The target was a GNAT family N-acetyltransferase from an unclassified Streptomyces, and the binder was an 88-residue helical minibinder. No experimental measurements were used, so all structures and binding effects here are computational predictions.

Target sequence: MHASSASAPADALTTERLLLRPVRTADVPAVTRLWTDPEVRRHLGGPVTEQVVRIRQRRVVGAAGVHAVVRAADGVLLGLVTVEPGARDGETEISYQFLPEHWGHGYAREAVAAVLDATLRDTPSVVALTQEANHASRRLLEAVGMTHASSFVEHDAHQVLYRRRR

Starting design: QRSSFSSYNFEEAKRKLKELLEKLKKRNFNKSFVREMEREIDSARDDEDDFRKIMRIFYKLIWRVPPDFDKPLVEIYEEFQELIRKRR

Co-folded model of the target and the binder:
């Protein structure tokens, strides 16, 4: 059971086109696609296995730090942005995944920028990890003001760590 | 106070989780996260507060590790779930 009452979910955030809110039960089919779609998972170690999908499905609704990214105009779920305090060397880590049919419209950049700005009001720095080969992710992280901080091998893949400070 | 049988099964589940963490270290998985998890596991007692800490570790692992760890991870997760059920 996810029992994270000490780290209550963040309030909803709004941007020009987006609502960022806790995950709801109705989102679970679209969220499951983020975990199983091979294009989404290309640089994340591949599709999540069915056993783990079932555990994630039971845990994701209302999960602390997990933001459903919803298009305000029509209520469609586009992706997730996740913030995990203390996840890497005491720093807060941000991650994101978006459904492929919603790529190419600047949604991920808009969502990540909003979450980064909100997070940095209360936290001195935020990091993001992506594979060196994931050039789209690297461009996005740079566009939201993160800078390359280090490179290393993790899980047999070349990783790059990005950081933004308050 | 817990029976010695319950404590034995809890310690065996902890040992299996520590073995999984050693495999993650060999793959250079997030060193600070693994060290933090090891400290939490080493200090954990067979009580409700420490079960919550361990379950948070499982949920973090479930979100972060590559799929080749899924099988051993789920097996250990299920062992801890069974230990929780037996406390009732």
């Amino acid at each position: 059971m996810h029992a994270s009452s000490a780290s209550a979910p963040a309030d909803a955030l709004t941007t020009e086109r987006l609502l960022l809110r806790p995950v709801r039960t109705a989102d679970v089919p679209a969220v499951t696609r983020l975990w199983t779609d091979p294009e989404v998972r290309r640089h994340l170690g591949g599709p999540v296995t069915e056993q783990v999908v079932r555990i994630r499905q039971r845990r994701v609704v209302g999960a602390a730090g997990v933001h459903a990214v919803v298009r305000a105009a029509d209520g469609v779920l586009l992706g997730l942005v996740t913030v995990e305090p203390g996840a890497r060397d005491g720093e807060t880590e941000i991650s994101y995944q978006f459904l492929p049919e919603h790529w190419g419209h600047g949604y991920a950049r808009e969502a990540v920028a909003a979450v980064l700005d909100a997070t940095l009001r209360d936290t001195p720095s935020v990091v993001a990890l992506t594979q060196e080969a994931n050039h789209a992710s690297r461009r996005l992280l740079e566009a939201v003001g993160m800078t390359h901080a280090s490179s290393f091998v993790e899980h047999d893949a070349h990783q790059v760590l990005y950081r933004r400070r308050r | 106070q817990r029976s010695s049988f319950s404590s034995y099964n809890f310690e065996e589940a902890k040992r299996k989780l520590k073995e999984l963490l050693e495999k993650l270290k060999k793959r250079n998985f997030n060193k600070s996260f693994v060290r933090e998890m090891e400290r939490e596991i080493d200090s954990a007692r067979d009580d409700e507060d420490d079960f919550r800490k361990i379950m948070r570790i499982f949920y973090k692992l479930i979100w972060r590790v590559p799929p080749d760890f899924d099988k051993p991870l789920v097996e250990i997760y299920e062992e801890f779930q069974e230990l929780i059920r037996k406390r009732r």

The starting design met the target in several places. From helix 3, binder Tyr59, Ile62 and Trp63 lay against target Trp35 and the helical stretch around Ile55 to Arg59, while binder Arg64 formed salt bridges with target Glu84 and Glu93. From helix 4, Asp70, Val74 and Tyr77 followed the target from Thr49 to Ile55. Binder residues from Arg27 to Ser32 hydrogen-bonded to target Ala87, Asp89 and the segment from Val153 to His155. In the loop before helix 4, binder Pro66 and Phe69 rested on target His155, and Pro67 on target Gly45 and Pro47.

Each design below changed the binder and was compared with the reference, meaning the best design up to that point, initially the starting one.

## Trp63 to Ile

The predicted effect of Trp63 to Ile was weaker binding. In helix 3, the tryptophan had packed against target Trp35, Arg56 and Val60. Isoleucine lost that packing and made only a hydrogen bond through its backbone to Arg56. A short, branched side chain probably could not cover the surface that a flat ring had reached. The change was dropped.

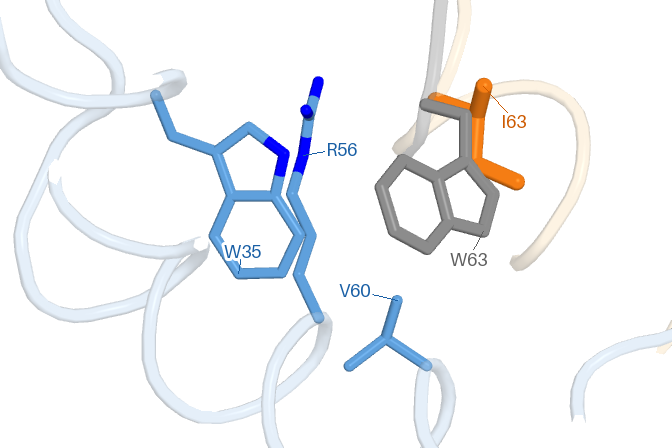
Trp63 to Ile near target Trp35, Arg56 and Val60, with the old side chain in gray, the new one in orange and target residues in blue. The close-ups each come from a single predicted structure, whose polar contacts are dashed; the text follows the consensus of the predictions, so the two can differ.

## Arg27 to Phe, Phe29 to Met

With Arg27 to Phe and Phe29 to Met, predicted binding went down. Arg27, in helix 1, had packed on target His155, hydrogen-bonded to it backbone to backbone, and formed a salt bridge with target Asp156. The uncharged phenylalanine only grazed those residues. Loop position 29 stayed marginal, but neighboring binder Asn30 lost its hold on target Ala87, Arg88 and Glu154. Either change could have been responsible, and neither was kept.

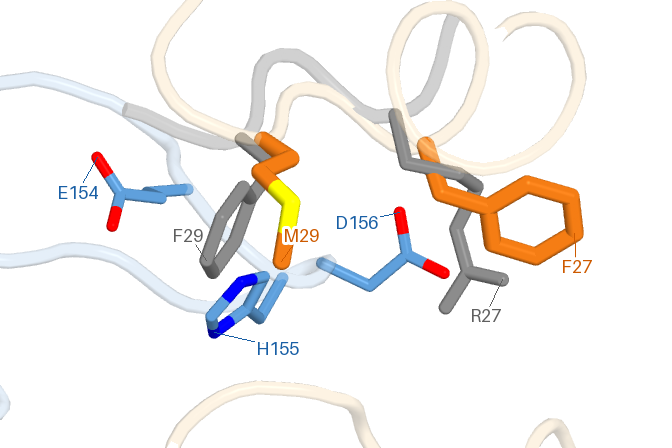
Arg27 to Phe and Phe29 to Met, with target Glu154, His155 and Asp156.

## Arg52 to Phe

The Arg52 to Phe variant showed essentially unchanged binding in the model. Neither side chain at this helix 3 position made lasting contact with the target, which probably explains why trading a charge for a ring mattered so little. The reference stayed as it was.

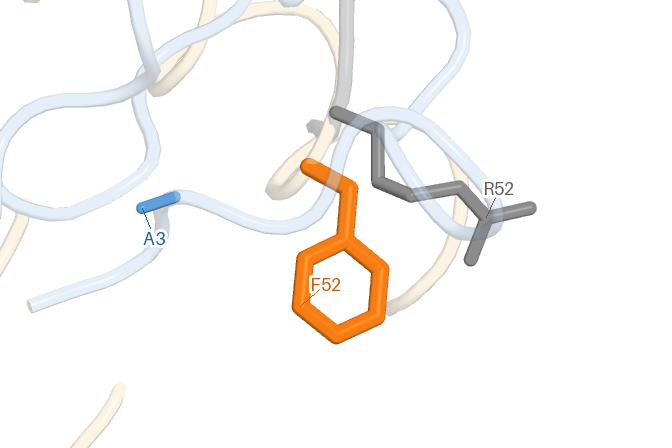
Arg52 to Phe, with target Ala3.

## Tyr77 to Phe

Predictions for Tyr77 to Phe suggested about the same binding. Both rings packed from helix 4 onto target Ile55, so the hydroxyl appeared dispensable in this reference. With nothing gained, tyrosine was retained.

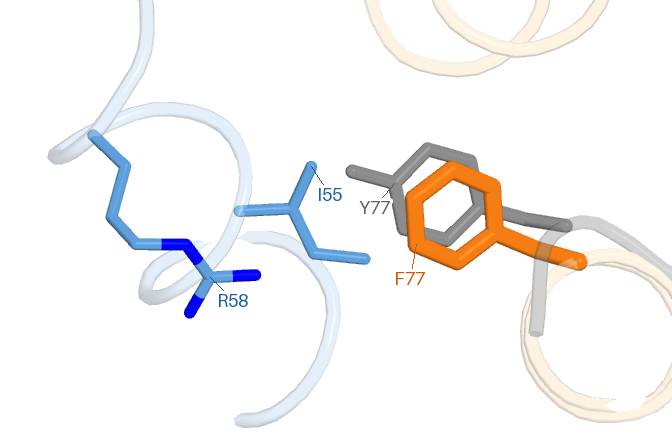
Tyr77 to Phe, with target Ile55 and Arg58.

## Phe29 to Lys, Arg64 to Asn

Following Phe29 to Lys and Arg64 to Asn, the modelled complex was less stable. Lys29 picked up packing on target Phe152 and a backbone hydrogen bond to target Glu154, but binder Asn28 and Asn30 lost their hydrogen bonds to target Val153 and Glu154. In helix 3, the short, neutral Asn64 gave up the salt bridges to target Glu84 and Glu93. This design alone could not separate the two effects, and both changes were discarded.

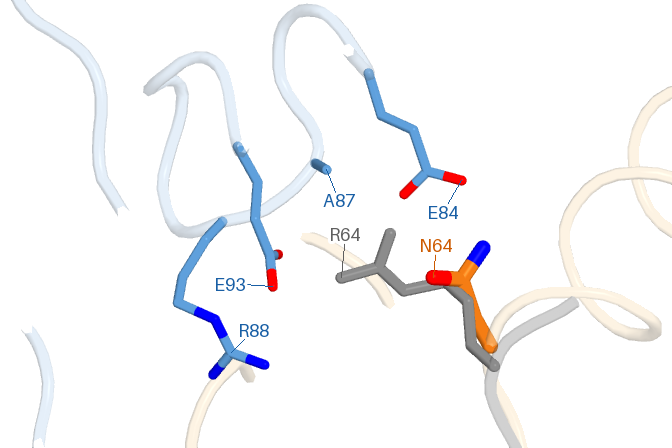
Arg64 to Asn, with target Glu84, Ala87, Arg88 and Glu93.

## Phe29 to Leu

The Phe29 to Leu variant lost predicted affinity. Neither residue did more than brush the target near Glu154, yet binder Asn30 lost its hydrogen bonds to target Ala87 and Glu154. New packing by binder Tyr59 and Ile62 did not compensate. Every replacement of Phe29 had come with weaker predicted binding and a disturbed Asn30, suggesting that the ring helped hold this loop in shape. Phenylalanine stayed.

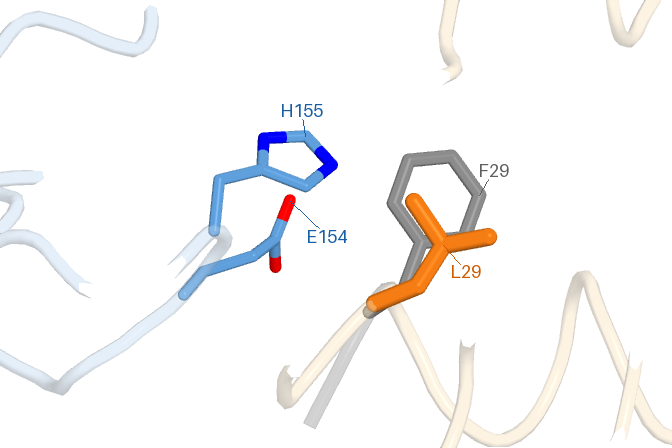
Phe29 to Leu, with target Glu154 and His155.

## Pro66 to Val

The expected effect of Pro66 to Val was that binding became neither stronger nor weaker. Valine packed on target His155 as proline had. A small nonpolar side chain seemed sufficient at this loop position, even without proline's rigidity. The change was not adopted.

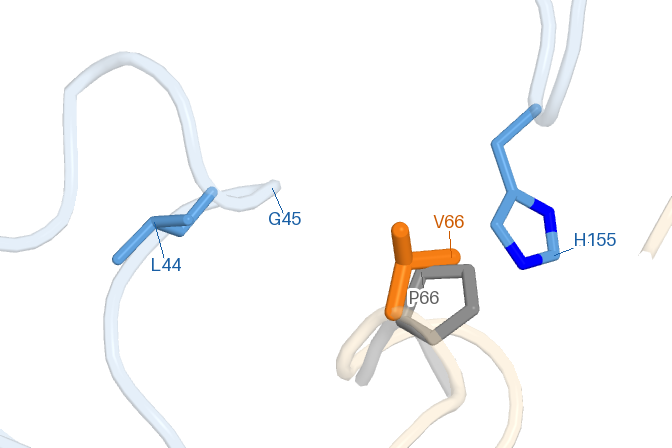
Pro66 to Val, with target Leu44, Gly45 and His155.

## Phe33 to Thr, Tyr59 to Gln

With Phe33 to Thr and Tyr59 to Gln, predicted binding fell sharply. Tyr59 had lain against target Arg59, which glutamine scarcely reached. Phe33, in helix 2, had made no regular target contact. Threonine there hydrogen-bonded to the backbone of target Ala87, but binder Asn28 and Asn30 lost their bonds to target Val153 and Glu154. Lost ring packing, a shifted loop or both could explain the result. Neither change was kept.

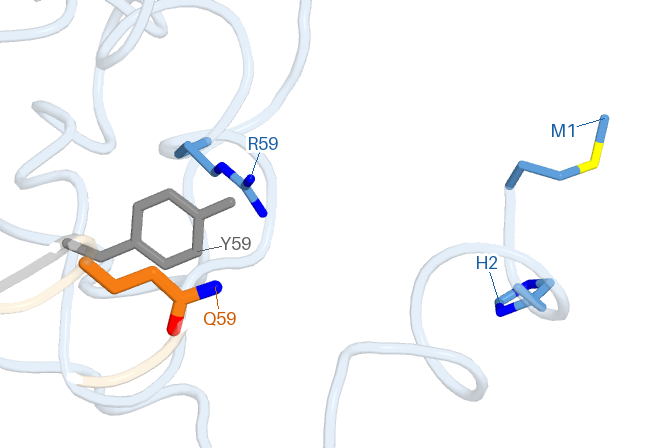
Tyr59 to Gln, with target Met1, His2 and Arg59.

## Arg64 to Met

The Arg64 to Met variant showed about the same computed binding. Methionine gave up the salt bridges to target Glu84 and Glu93 and only skimmed target Ala87. Arginine had also sat near the positive target Arg88, so its attractions may have been partly offset by repulsion. This made Phe29 to Lys the likelier cause of the earlier loss with Asn64, though it did not prove it. Arginine remained in the reference.

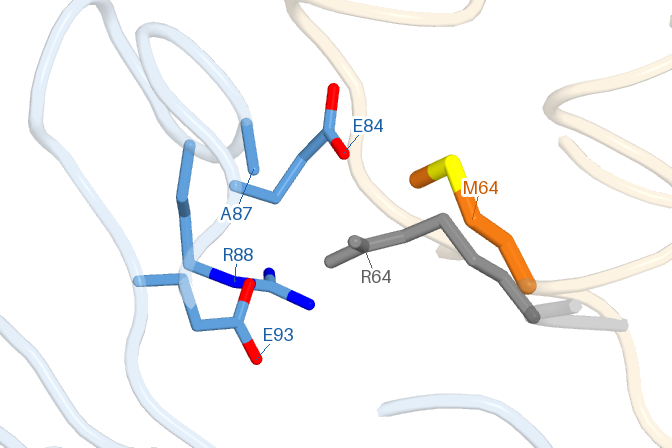
Arg64 to Met, with target Glu84, Ala87, Arg88 and Glu93.

## Leu24 to Ile, Tyr77 to Asp

Modelling Leu24 to Ile with Tyr77 to Asp suggested poorer binding. Position 24, in helix 1, stayed off the target. Asp77 still touched target Ile55 and added a salt bridge to target Arg58, while the links from binder Asn30 to target Glu154 and binder Arg64 to target Glu84 disappeared. A carboxylate may have been a poor partner for nonpolar Ile55, or Ile24 may have altered the binder's own packing. Both were dropped.

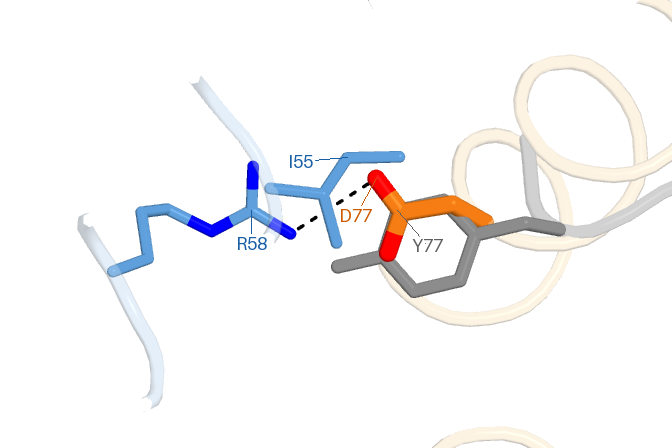
Tyr77 to Asp, with target Ile55 and Arg58.

## Tyr59 to Phe

Following Tyr59 to Phe, the complex was predicted to be about equally stable. Phenylalanine preserved the packing on target Arg59 that glutamine had lost. An aromatic face suits arginine's flat, charged end and its hydrocarbon stem, and the hydroxyl apparently added little. The reference was unchanged.

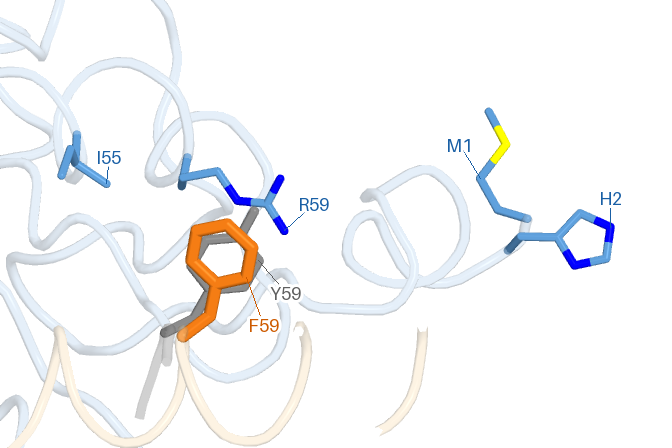
Tyr59 to Phe, with target Met1, His2, Ile55 and Arg59.

## Arg64 to Ala, Tyr77 to Trp

The variant with Arg64 to Ala and Tyr77 to Trp roughly kept its predicted affinity. Ala64 fell out of contact, and binder Lys60 took over the salt bridge to target Glu84. The larger Trp77 packed on target Arg59 as well as Ile55. The changes may each have been neutral or may have cancelled out, and neither was carried forward.

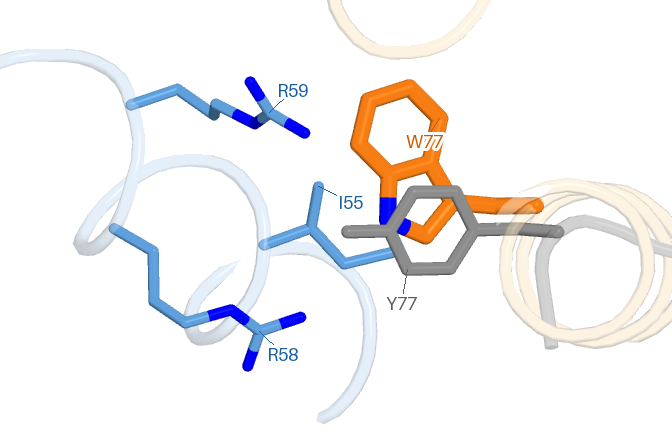
Tyr77 to Trp, with target Ile55, Arg58 and Arg59.

## Trp63 to Phe

The predicted effect of Trp63 to Phe was stronger binding. Phenylalanine kept the packing on target Trp35, Arg56 and Val60 and extended it to Arg59. Binder Tyr77 also gained a hydrogen bond to target Arg58. Taken with the isoleucine result, this suggested that the site favored an aromatic ring, with the smaller ring seating better. This design became the reference.

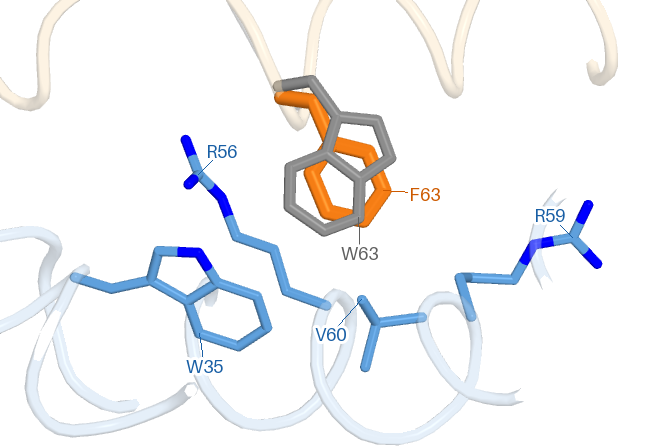
Trp63 to Phe, with target Trp35, Arg56, Arg59 and Val60.

## Asn30 to Gly, Asp70 to Glu

With Asn30 to Gly and Asp70 to Glu, predicted binding dropped steeply. Gly30 lost the hydrogen bond to the backbone of target Ala87 and most contact with target Arg88. Nearby, binder Arg27 lost its grip on target His155, and binder Asn28 its bond to target Val153. Glu70, in helix 4, kept the hydrogen bonds to target Thr49 and the packing on Val52, though not the packing on Thr49. The pattern pointed to a loop loosened by glycine, but neither change was tested alone. Both were discarded.

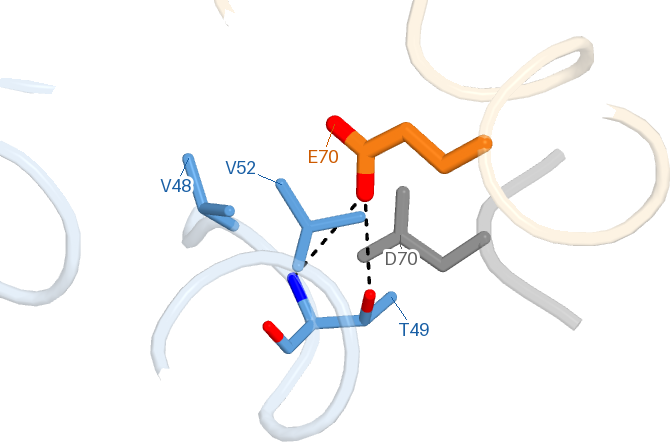
Asp70 to Glu, with target Val48, Thr49 and Val52.

## Phe10 to Ile

The Phe10 to Ile variant showed little change in modelled binding. This helix 1 position lay away from the target with either residue. Binder Ile62 gained packing on target Val52, with no evident benefit, and the change was not adopted.

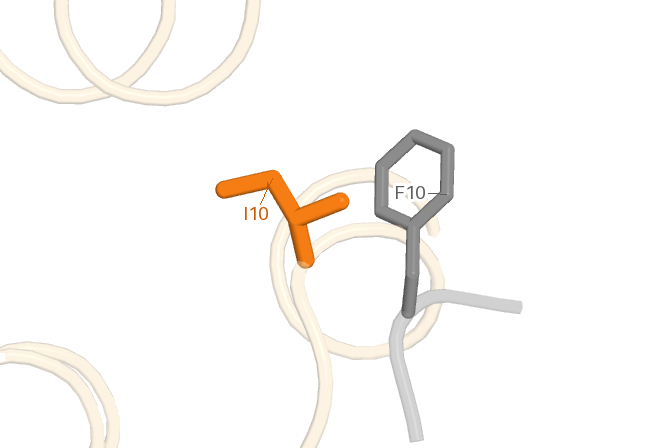
Phe10 to Ile, with no target residue near enough to be drawn.

## Leu17 to Met, Phe69 to Tyr

Predictions for Leu17 to Met with Phe69 to Tyr suggested better binding. Tyr69 kept the ring packing on target His155 and added a hydrogen bond to it, as a hydroxyl beside a histidine readily can. Binder Ile62 also gained packing on target Val52. Position 17, in helix 1, stayed out of contact. The new hydrogen bond was the most direct explanation, although an indirect contribution from Met17 could not be excluded. Both changes were kept.

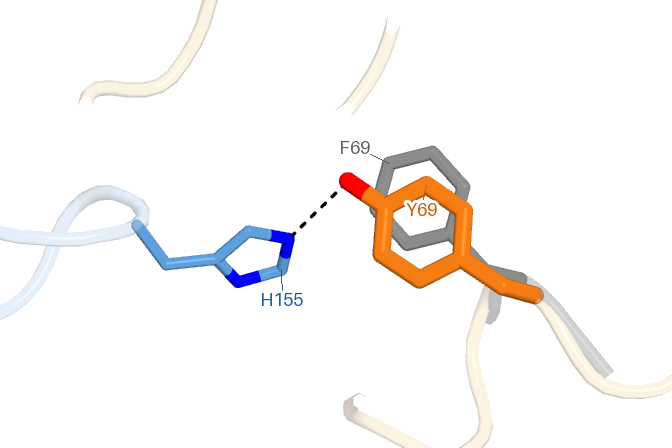
Phe69 to Tyr, with target His155.

## The best design

The best design combined Leu17 to Met, Trp63 to Phe and Phe69 to Tyr. It was predicted to bind far better than the start, with a confidently modelled interface.

Final design: QRSSFSSYNFEEAKRKMKELLEKLKKRNFNKSFVREMEREIDSARDDEDDFRKIMRIFYKLIFRVPPDYDKPLVEIYEEFQELIRKRR

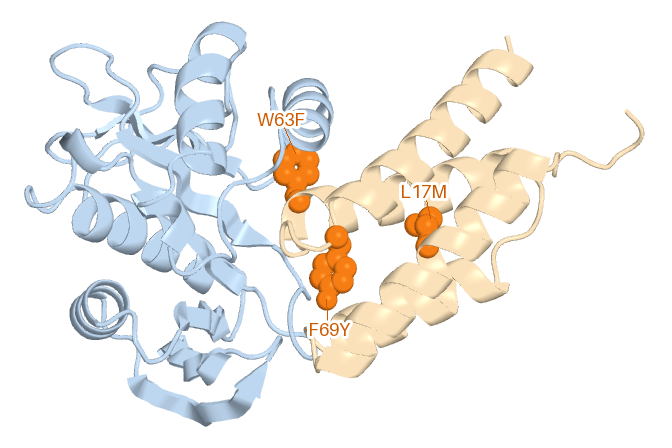
The whole final complex, with the target in pale blue, the binder in pale orange and side chains that differ from the start as orange spheres.

## What this target wants

The predictions favored aromatic rings against the target's helical face. At binder position 63, facing target Trp35, Arg56 and Arg59, Phe did best, followed by Trp and then Ile. Position 59 accepted Tyr or Phe against target Arg59. Position 77 tolerated Tyr, Phe or, in a paired change, Trp against target Ile55, and Tyr could also hydrogen-bond to target Arg58. Designs with Gln59 or Asp77 fared worse, though each carried a second change.

Around target His155, the favored arrangement was Tyr69 for packing and hydrogen bonding, a small nonpolar residue at 66, and Arg27 reaching on to target Asp156. Binder Asp70 against target Thr49 and Ser32 against target Asp89 supplied further polar contacts. Ile62, Pro67 and Val74 added nonpolar packing but were never varied.

The predictions argued most consistently against disturbing the binder between positions 27 and 33. Every design that changed this stretch was expected to bind more weakly, so Asn30 and Phe29 were best left alone, even though the latter hardly touched the target. Salt bridges were a poor guide on their own: those of Arg64 could be given up at little predicted cost, and the one gained by Asp77 did not rescue its design.